# Shaping a minibinder against an HxlR family regulator

A phenylalanine on a helix marks this binding site on an HxlR family transcriptional regulator from Paenibacillus. The rest of the site includes a helical stretch with threonines and a glutamine, several arginines, and valine-bearing strands joined by a proline-rich loop.

Target sequence: MSEHSEHNEEYEVCTEVIGEVLKIVAVKRAVHVIGELHDGPQRFNRLRRNLGNISTQSLTVILRHLEQNGIIQRQVMPTMPVTVEYSLTEQGREFEDVLNVIHDWGASRREHRTSLGKASSLSEK

Starting minibinder, 67 residues: MSEVEIMKDILREYGITNPKDLEEIAKDIVEDYKKYGEKIGQPLSEAKSEEEARERLRQYADAIFNN

Backbone model:
Amino acid sequence: MSEHSEHNEEYEVCTEVIGEVLKIVAVKRAVHVIGELHDGPQRFNRLRRNLGNISTQSLTVILRHLEQNGIIQRQVMPTMPVTVEYSLTEQGREFEDVLNVIHDWGASRREHRTSLGKASSLSEK
Amino acid sequence: MSEVEIMKDILREYGITNPKDLEEIAKDIVEDYKKYGEKIGQPLSEAKSEEEARERLRQYADAIFNN
């Protein structure tokens, strides 16, 4: 049926778009970096400390990933010495809203599973 | 040494060792510095020696990784 074919094409585009978004957060600690920048720009070493002293290699890869996806930006300020900070872009702040919805759904789901887990934990003890 | 090769040496000192990441990150930082250096009248092309170019690149890397 031609109507089903057109509907299938819209469904495939929808799943492709969602898949692209999910790849942004599939990188370990990417969500944590976004969260750390919620309240304003941060320098590299402060981000490292706030993320539990992750390695320079790991943080650099995460920041490059988020920058390539338009979520964060590097800001260079002509201070003495030069200051470099990372901050959320406008798109990054919009993406944070998406993550908040995901968090709310996941928190509700976890609460249900925790109730089941309490029953299981009592059984094991 | 090229500017990218100098930056790769500096990045290795910061613990970035994966060869693909090293090349890509070094290129990005050098390109970023070229924009910054031009704005303040200190482009890498005006460095009088490899040591001056290295010092400028290191100061920029330090601004990224040591702050």
């Amino acid at each position: 049926m031609s109507e089903h074919s057109e509907h299938n094409e819209e469904y495939e585009v929808c799943t492709e778009v969602i898949g692209e978004v999910l790849k942004i957060v599939a990188v370990k600690r990417a969500v944590h970096v976004i969260g750390e920048l919620h309240d304003g720009p941060q320098r590299f070493n402060r981000l490292r400390r706030n993320l539990g002293n992750i390695s320079t290699q790991s943080l650099t890869v995460i920041l490059r990933h988020l920058e390539q996806n338009g979520i964060i930006q590097r800001q260079v300020m002509p201070t003495m010495p030069v200051t470099v900070e990372y901050s959320l872009t406008e798109q990054g702040r919009e993406f944070e809203d998406v993550l908040n919805v995901i968090h709310d759904w996941g928190a509700s789901r976890r609460e249900h599973r925790t109730s089941l887990g309490k029953a299981s934990s009592l059984s094991e003890k | 040494m090229s500017e990218v090769e100098i930056m790769k040496d500096i990045l290795r000192e910061y613990g970035i060792t994966n060869p693909k990441d090293l090349e890509e990150i070094a290129k990005d930082i050098v390109e970023d510095y070229k924009k910054y250096g031009e704005k303040i009248g200190q482009p890498l092309s005006e460095a009088k020696s490899e040591e001056e170019a290295r010092e400028r690149l290191r100061q920029y890397a330090d601004a990224i990784f040591n702050n």

All structures and outcomes here come from a structure prediction model, and none has been tested at the bench. Each mutant is built on and compared with the reference, the best design so far. Substitutions are always in the binder, and target residues are identified as such.

## N67E

The binder's last residue, N67, rests against target R43 and forms backbone hydrogen bonds with target F44 and N45. What does a negative charge do here?

The prediction hardly moves, so the starting design remains the reference. The glutamate touches target R43 and bonds to it through its own backbone, but no salt bridge forms and the earlier backbone bonds disappear. The gain and the loss may cancel.

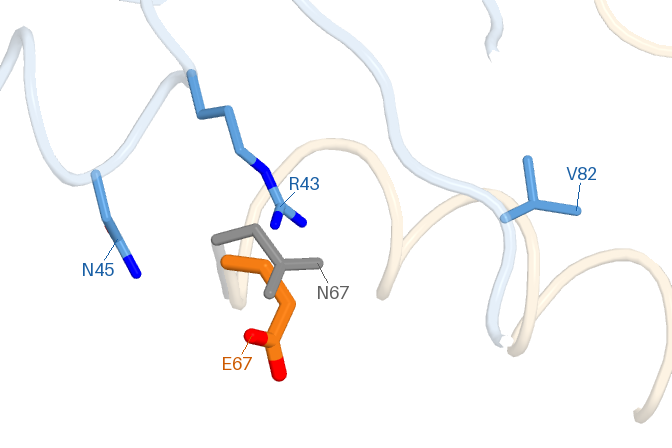
N67E near target R43, N45 and V82, with the old side chain gray, the new one orange and target residues blue. The close-ups each come from a single predicted structure, whose polar contacts are dashed; only those that persist from model to model count as bonds in the text.

## D32S/Y36V

On the binder's second helix, D32 forms a salt bridge with target R74, and Y36 lies against target V76. What happens when both shrink?

Predicted affinity rises sharply, and this mutant becomes the reference. Binder V36 fits against target V76, P78 and V82, and binder K39 reaches the same proline. Binder S32 only grazes target R74, which now pairs with binder D28. That aspartate gives up its bridge to target R64 and sits near the like charge of target E67, while binder D21 loses its hydrogen bond to target Q57. Smaller side chains may let the helix settle against the strands, though neither substitution can be credited alone.

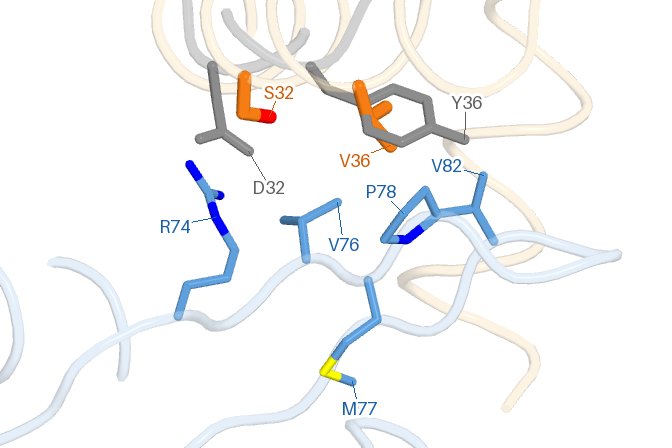
D32S/Y36V with target R74, V76, P78 and V82.

## F65Y

F65, on the binder's third helix, sits against target F44 and T56. Does adding a hydroxyl to its ring matter?

The two designs come out about level in the prediction, and phenylalanine stays. Tyrosine keeps both contacts and also touches and hydrogen bonds to target T60. The new bond may only repay the cost of taking the hydroxyl out of water.

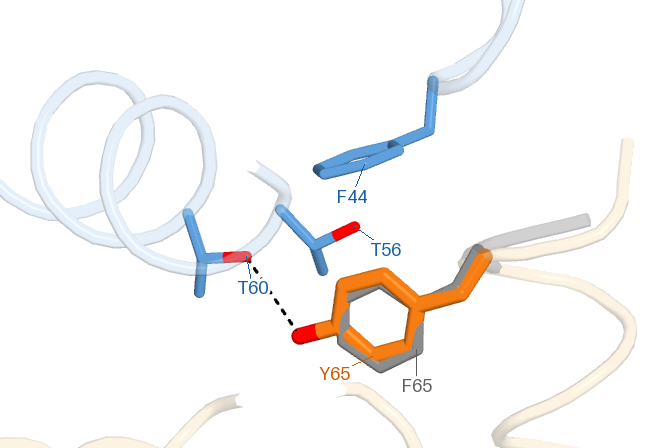
F65Y beside target F44, T56 and T60.

## I40L

Binder I40, on the second helix, touches P78 and V82 in the target's loop. How does its isomer leucine compare?

Leucine is disfavored by the calculation and is dropped. It touches the same residues, but binder V36 and K39 both lose contact with target P78. The shifted branch probably disturbs the fit around the loop, which gains at target Q57 and T60 do not offset.

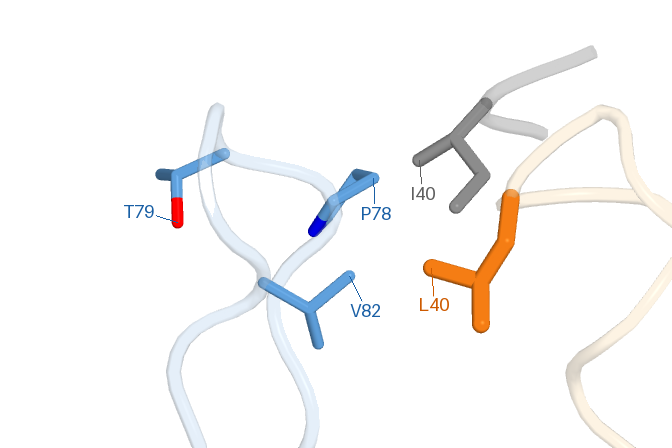
I40L with target P78, T79 and V82.

## I16Y

From a binder loop, I16 nestles against target T56, Q57 and T60. What does tyrosine make of these polar neighbors?

It comes out far behind in the prediction, so isoleucine stays. The ring keeps those contacts and adds hydrogen bonds to target T60 and the backbone of target T56, while binder E24 stops packing against target R64. The contacts do not readily explain so large a drop, although the spot may need a compact, nonpolar side chain.

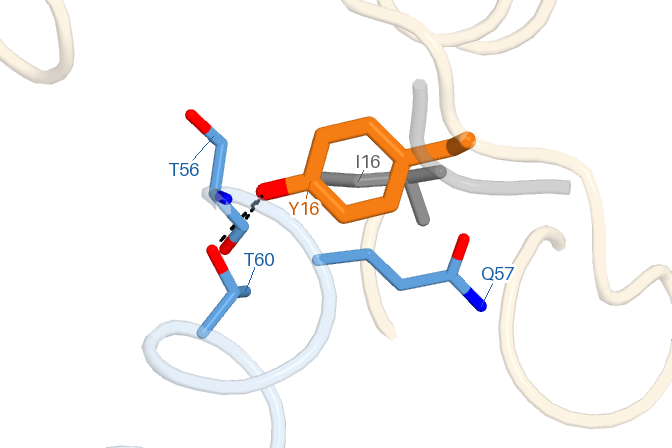
I16Y beside target T56, Q57 and T60.

## S32P

Binder S32 makes only glancing contact with target R74. What follows if proline takes its place?

Predicted affinity falls steeply, and serine is retained. Proline touches target V76, but binder D28 moves its salt bridge from target R74 back to target R64, and binder K39 leaves target P78. Proline lacks the backbone NH that a helix uses for hydrogen bonding, so it likely distorts the second helix.

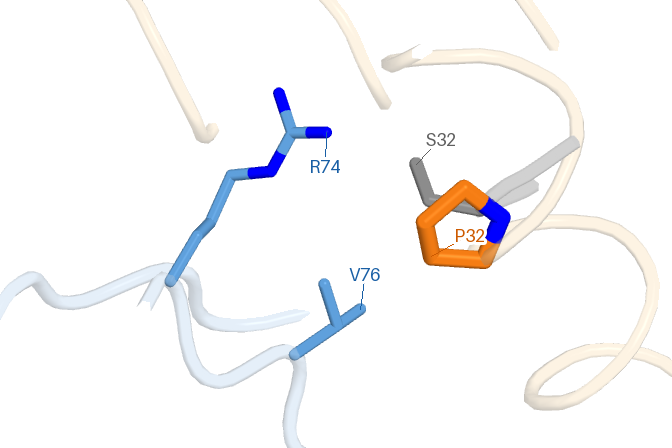
S32P with target R74 and V76.

## Y60F

Y60, on the binder's third helix, leans on target V76 and V82. What is the effect of removing its hydroxyl?

The calculation shows no real preference, and tyrosine remains. Phenylalanine covers the same valines, and binder S32 picks up a hydrogen bond to target R74. In this reference, the ring seems to be enough.

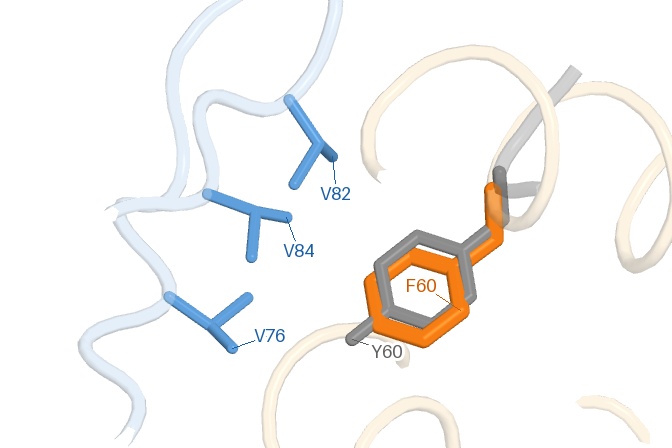
Y60F near target V76, V82 and V84.

## V36N

Binder V36 contacts target V76, P78 and V82. How does a polar asparagine fare on this nonpolar patch?

Predicted affinity is essentially unchanged, so valine stays. Asparagine touches only target V76, and binder N67 loses its backbone bonds to the target. Hydrogen bonds appear from binder D21, S32 and K39 to target Q57, R74 and the V76 backbone, respectively, and these may compensate.

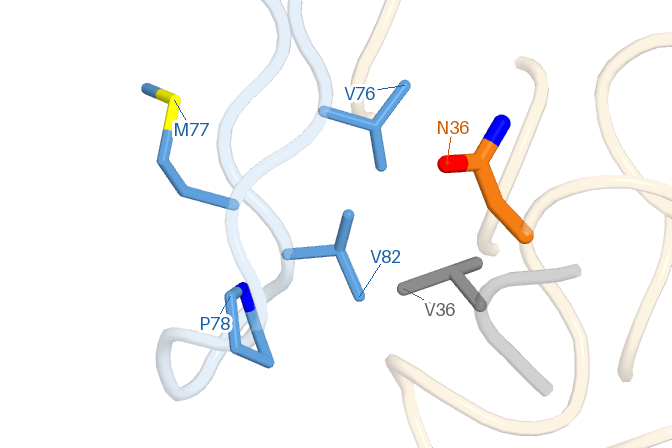
V36N with target V76, M77, P78 and V82.

## I29H

I29, on the binder's second helix, just brushes target R74. What does histidine do in its place?

It is predicted to strengthen binding, and I29H joins the reference. The histidine hydrogen bonds to target R74, as does binder Y60, which leaves target V82. Farther off, binder I64 meets target F44, and binder N67 bonds to target R43. A ring nitrogen that can accept a hydrogen bond plausibly suits the arginine better than a hydrocarbon does.

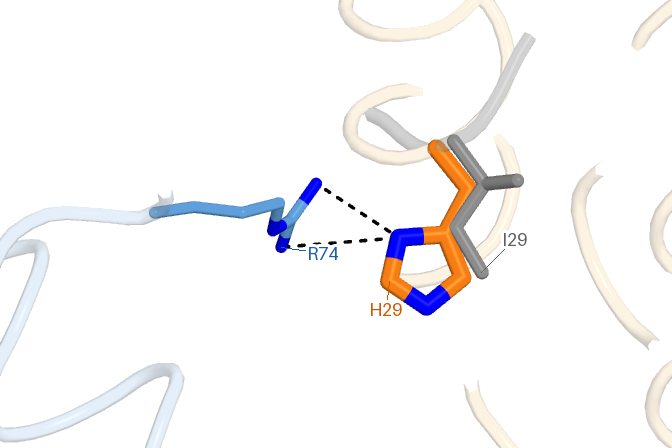
I29H beside target R74.

## I16D

Binder I16 still lies against target T56, Q57 and T60. How does a short, charged side chain compare?

Aspartate is strongly disfavored by the calculation and is not kept. It scarcely reaches target Q57, and the contacts of binder H29 with target R74 and binder V36 with target V82 also go. Taken with I16Y, this suggests that isoleucine's shape and nonpolar surface matter, even among polar neighbors.

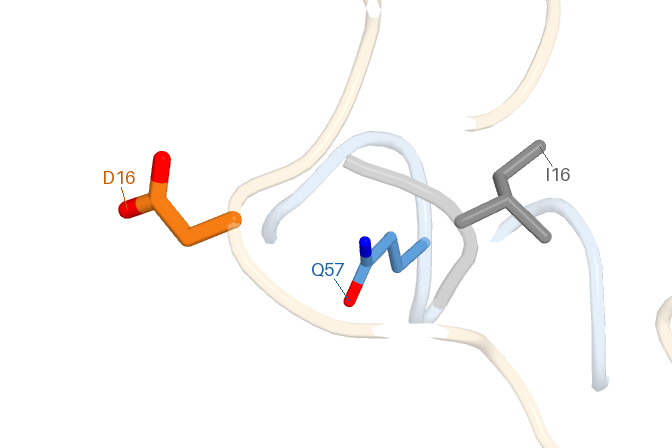
I16D near target Q57, with the old binder overlaid on the new pose.

## E24P/S32D

On the second helix, binder E24 lies along target R64 and forms a salt bridge with it, while binder S32 skims target R74 and V76. What comes of pairing proline at 24 with aspartate at 32?

The mutant comes out behind in the prediction, leaving the reference as it is. Binder D32 forms a salt bridge with target R74, but binder P24 touches target R64 without one, and binder N67 loses its bond to target R43. The lost bridge or helix strain could be responsible, but the two substitutions are not separated here.

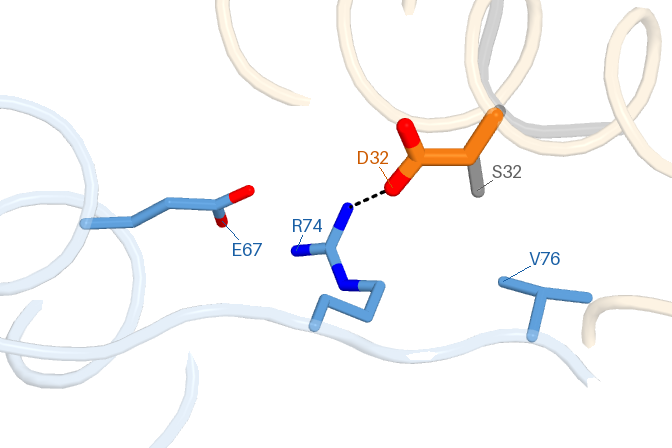
S32D with target E67, R74 and V76.

## I40M/A63L

Binder I40 now touches target P78 and M80, and A63 on the binder's third helix sits against target V82. How does this loop respond to longer side chains?

The pair is predicted to weaken binding greatly and is set aside. Methionine finds no lasting contact, leucine hardly meets target V82, and binder V36 loses the loop. Binder H29 also loses its bond to target R74. Either substitution, or both, may push the loop away.

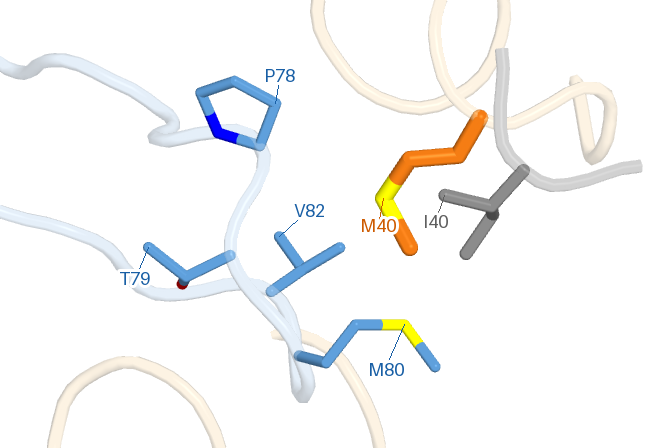
I40M near target P78, T79, M80 and V82.

## D28Q/F65L

Binder D28 pairs with target R74 but lies close to the negative target E67. Binder F65 contacts target F44 and T56, and its backbone bonds to target N45. What if the charge and the ring both go?

Predicted affinity falls a long way, and neither substitution is carried forward. Glutamine hydrogen bonds to target E67, at the price of the salt bridge. Leucine keeps only target F44, which binder I64 no longer touches. Losses at either position could account for the drop.

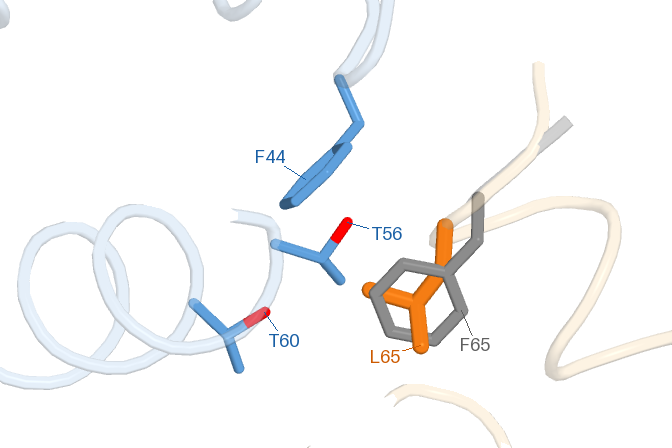
F65L beside target F44, T56 and T60.

## I25F/Q59L

Binder I25, on the second helix, touches target T60, and binder Q59, on the third, touches target V82. What does more hydrophobic bulk bring?

The prediction is close to a tie, and the reference holds. Phenylalanine spreads across target T60, V61 and R64, but leucine has no stable partner, and binder Y60 lets go of target R74 and V76. Gains on the target's helix may be offset on its strands.

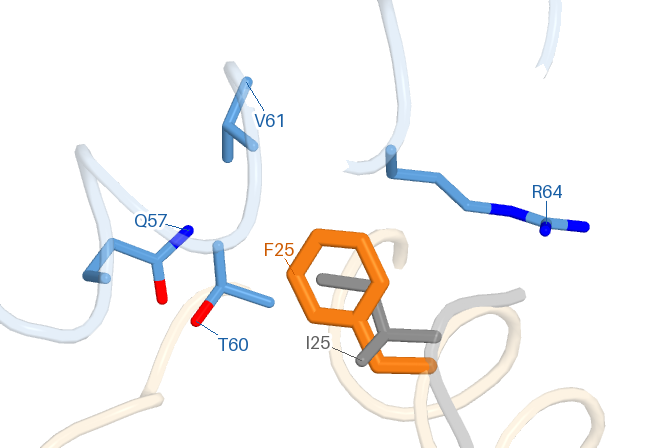
I25F with target Q57, T60, V61 and R64.

## F65Y with H29 in place

Binder F65 still rests on target F44 and T56, but the reference now carries I29H. How does tyrosine fare in this setting?

It comes out ahead in the prediction and enters the reference. The ring keeps both contacts and extends to target T60, while the backbone bond to target N45 persists. The contacts do not show why tyrosine helps only now, when it has no hydrogen bond to that threonine. Perhaps binder H29 subtly changes how the third helix sits.

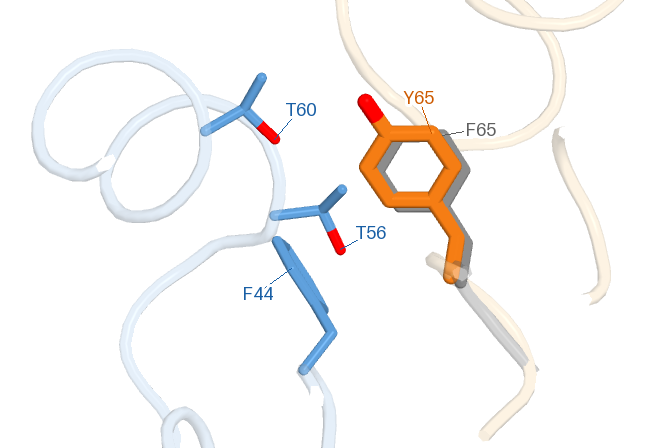
F65Y among target F44, T56 and T60.

## S32W

In this reference, binder S32 has just a faint contact with target V76. What happens with the largest side chain of all?

The calculation barely distinguishes the two, so serine stays. Tryptophan lies across target R74 and V76, and binder Y60 reaches target V84, but binder H29 loses its bond to the arginine. There appears to be room for bulk here, with added packing traded for a polar contact.

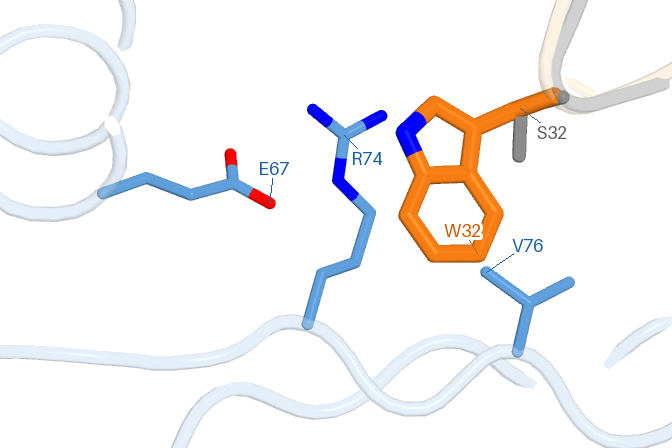
S32W near target E67, R74 and V76.

## E24Y/Y65N

Binder E24 forms a salt bridge with target R64, and binder Y65 covers target F44, T56 and T60. What results from adding a ring at one position and removing it at the other?

This mutant lands far behind in the prediction and is discarded. Binder Y24 touches target R64 and Q68 without a salt bridge. Binder N65 keeps target F44 and bonds to target T60, but loses target T56 and N45. Binder T17 and D21 also lose their bonds to target Q57. The missing ring is a likely cause, though the missing charge may contribute.

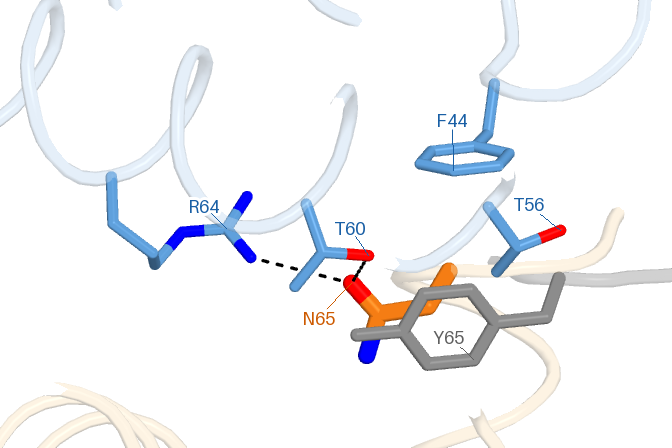
Y65N with target F44, T56, T60 and R64.

## Y65L

Binder Y65 spans target F44, T56 and T60, with its backbone bonded to target N45. How does leucine, hydrophobic but not aromatic, do as the only substitution?

It is predicted to weaken binding markedly, so tyrosine stays. Leucine reaches only target F44. Binder I64 loses that phenylalanine and binder Y60 its bond to target R74, although binder N66 gains one to target N45. Spanning this patch seems to take the length and flat face of a ring.

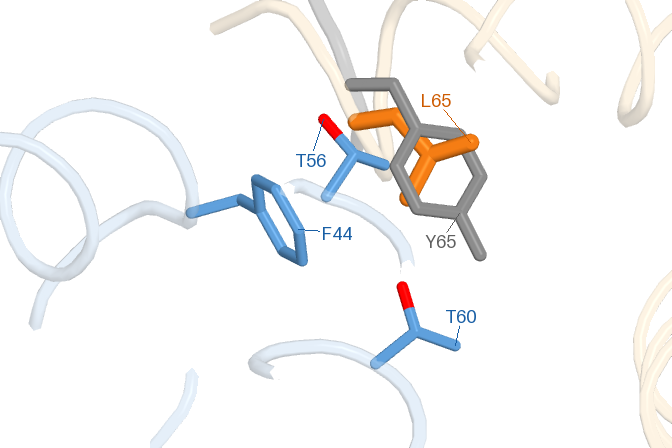
Y65L beside target F44, T56 and T60.

## What the predictions favor

The best design of the series carries I29H/D32S/Y36V/F65Y. It comes out far ahead of the start in the prediction, and its interface is modelled with confidence.

Final sequence: MSEVEIMKDILREYGITNPKDLEEIAKDHVESYKKVGEKIGQPLSEAKSEEEARERLRQYADAIYNN

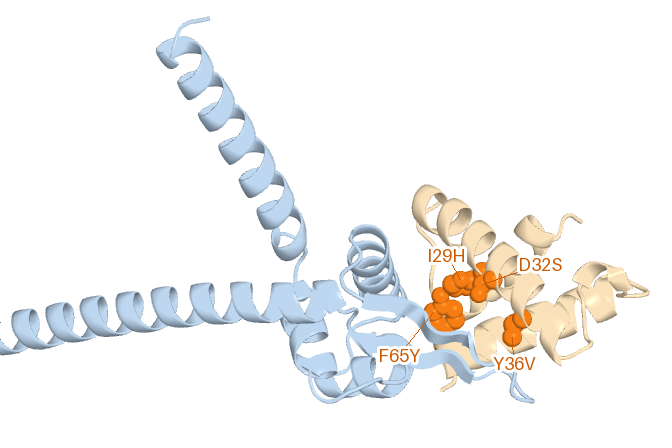
The whole final complex, with the target pale blue, the binder pale orange and side chains that differ from the start as orange spheres.

On the target's helices, the predictions favor an aromatic ring at binder position 65, preferably tyrosine once H29 is present, against target F44, T56 and T60. They also favor a compact, nonpolar isoleucine at binder position 16. Around these, the best design keeps hydrogen bonds to target Q57 and N45 and a salt bridge from binder E24 to target R64.

On the strands, target R74 is best served by polar partners: histidine at binder position 29, accompanied by binder D28 and Y60. Near the target's loop, the favored combination is a modest side chain at binder position 36, isoleucine at 40 and alanine at 63. Binder position 32 accepts serine or tryptophan.

The calculations argue against proline in the second helix, tyrosine or aspartate at 16, leucine at 40, lengthening 40 and 63 together, and giving up the ring at 65.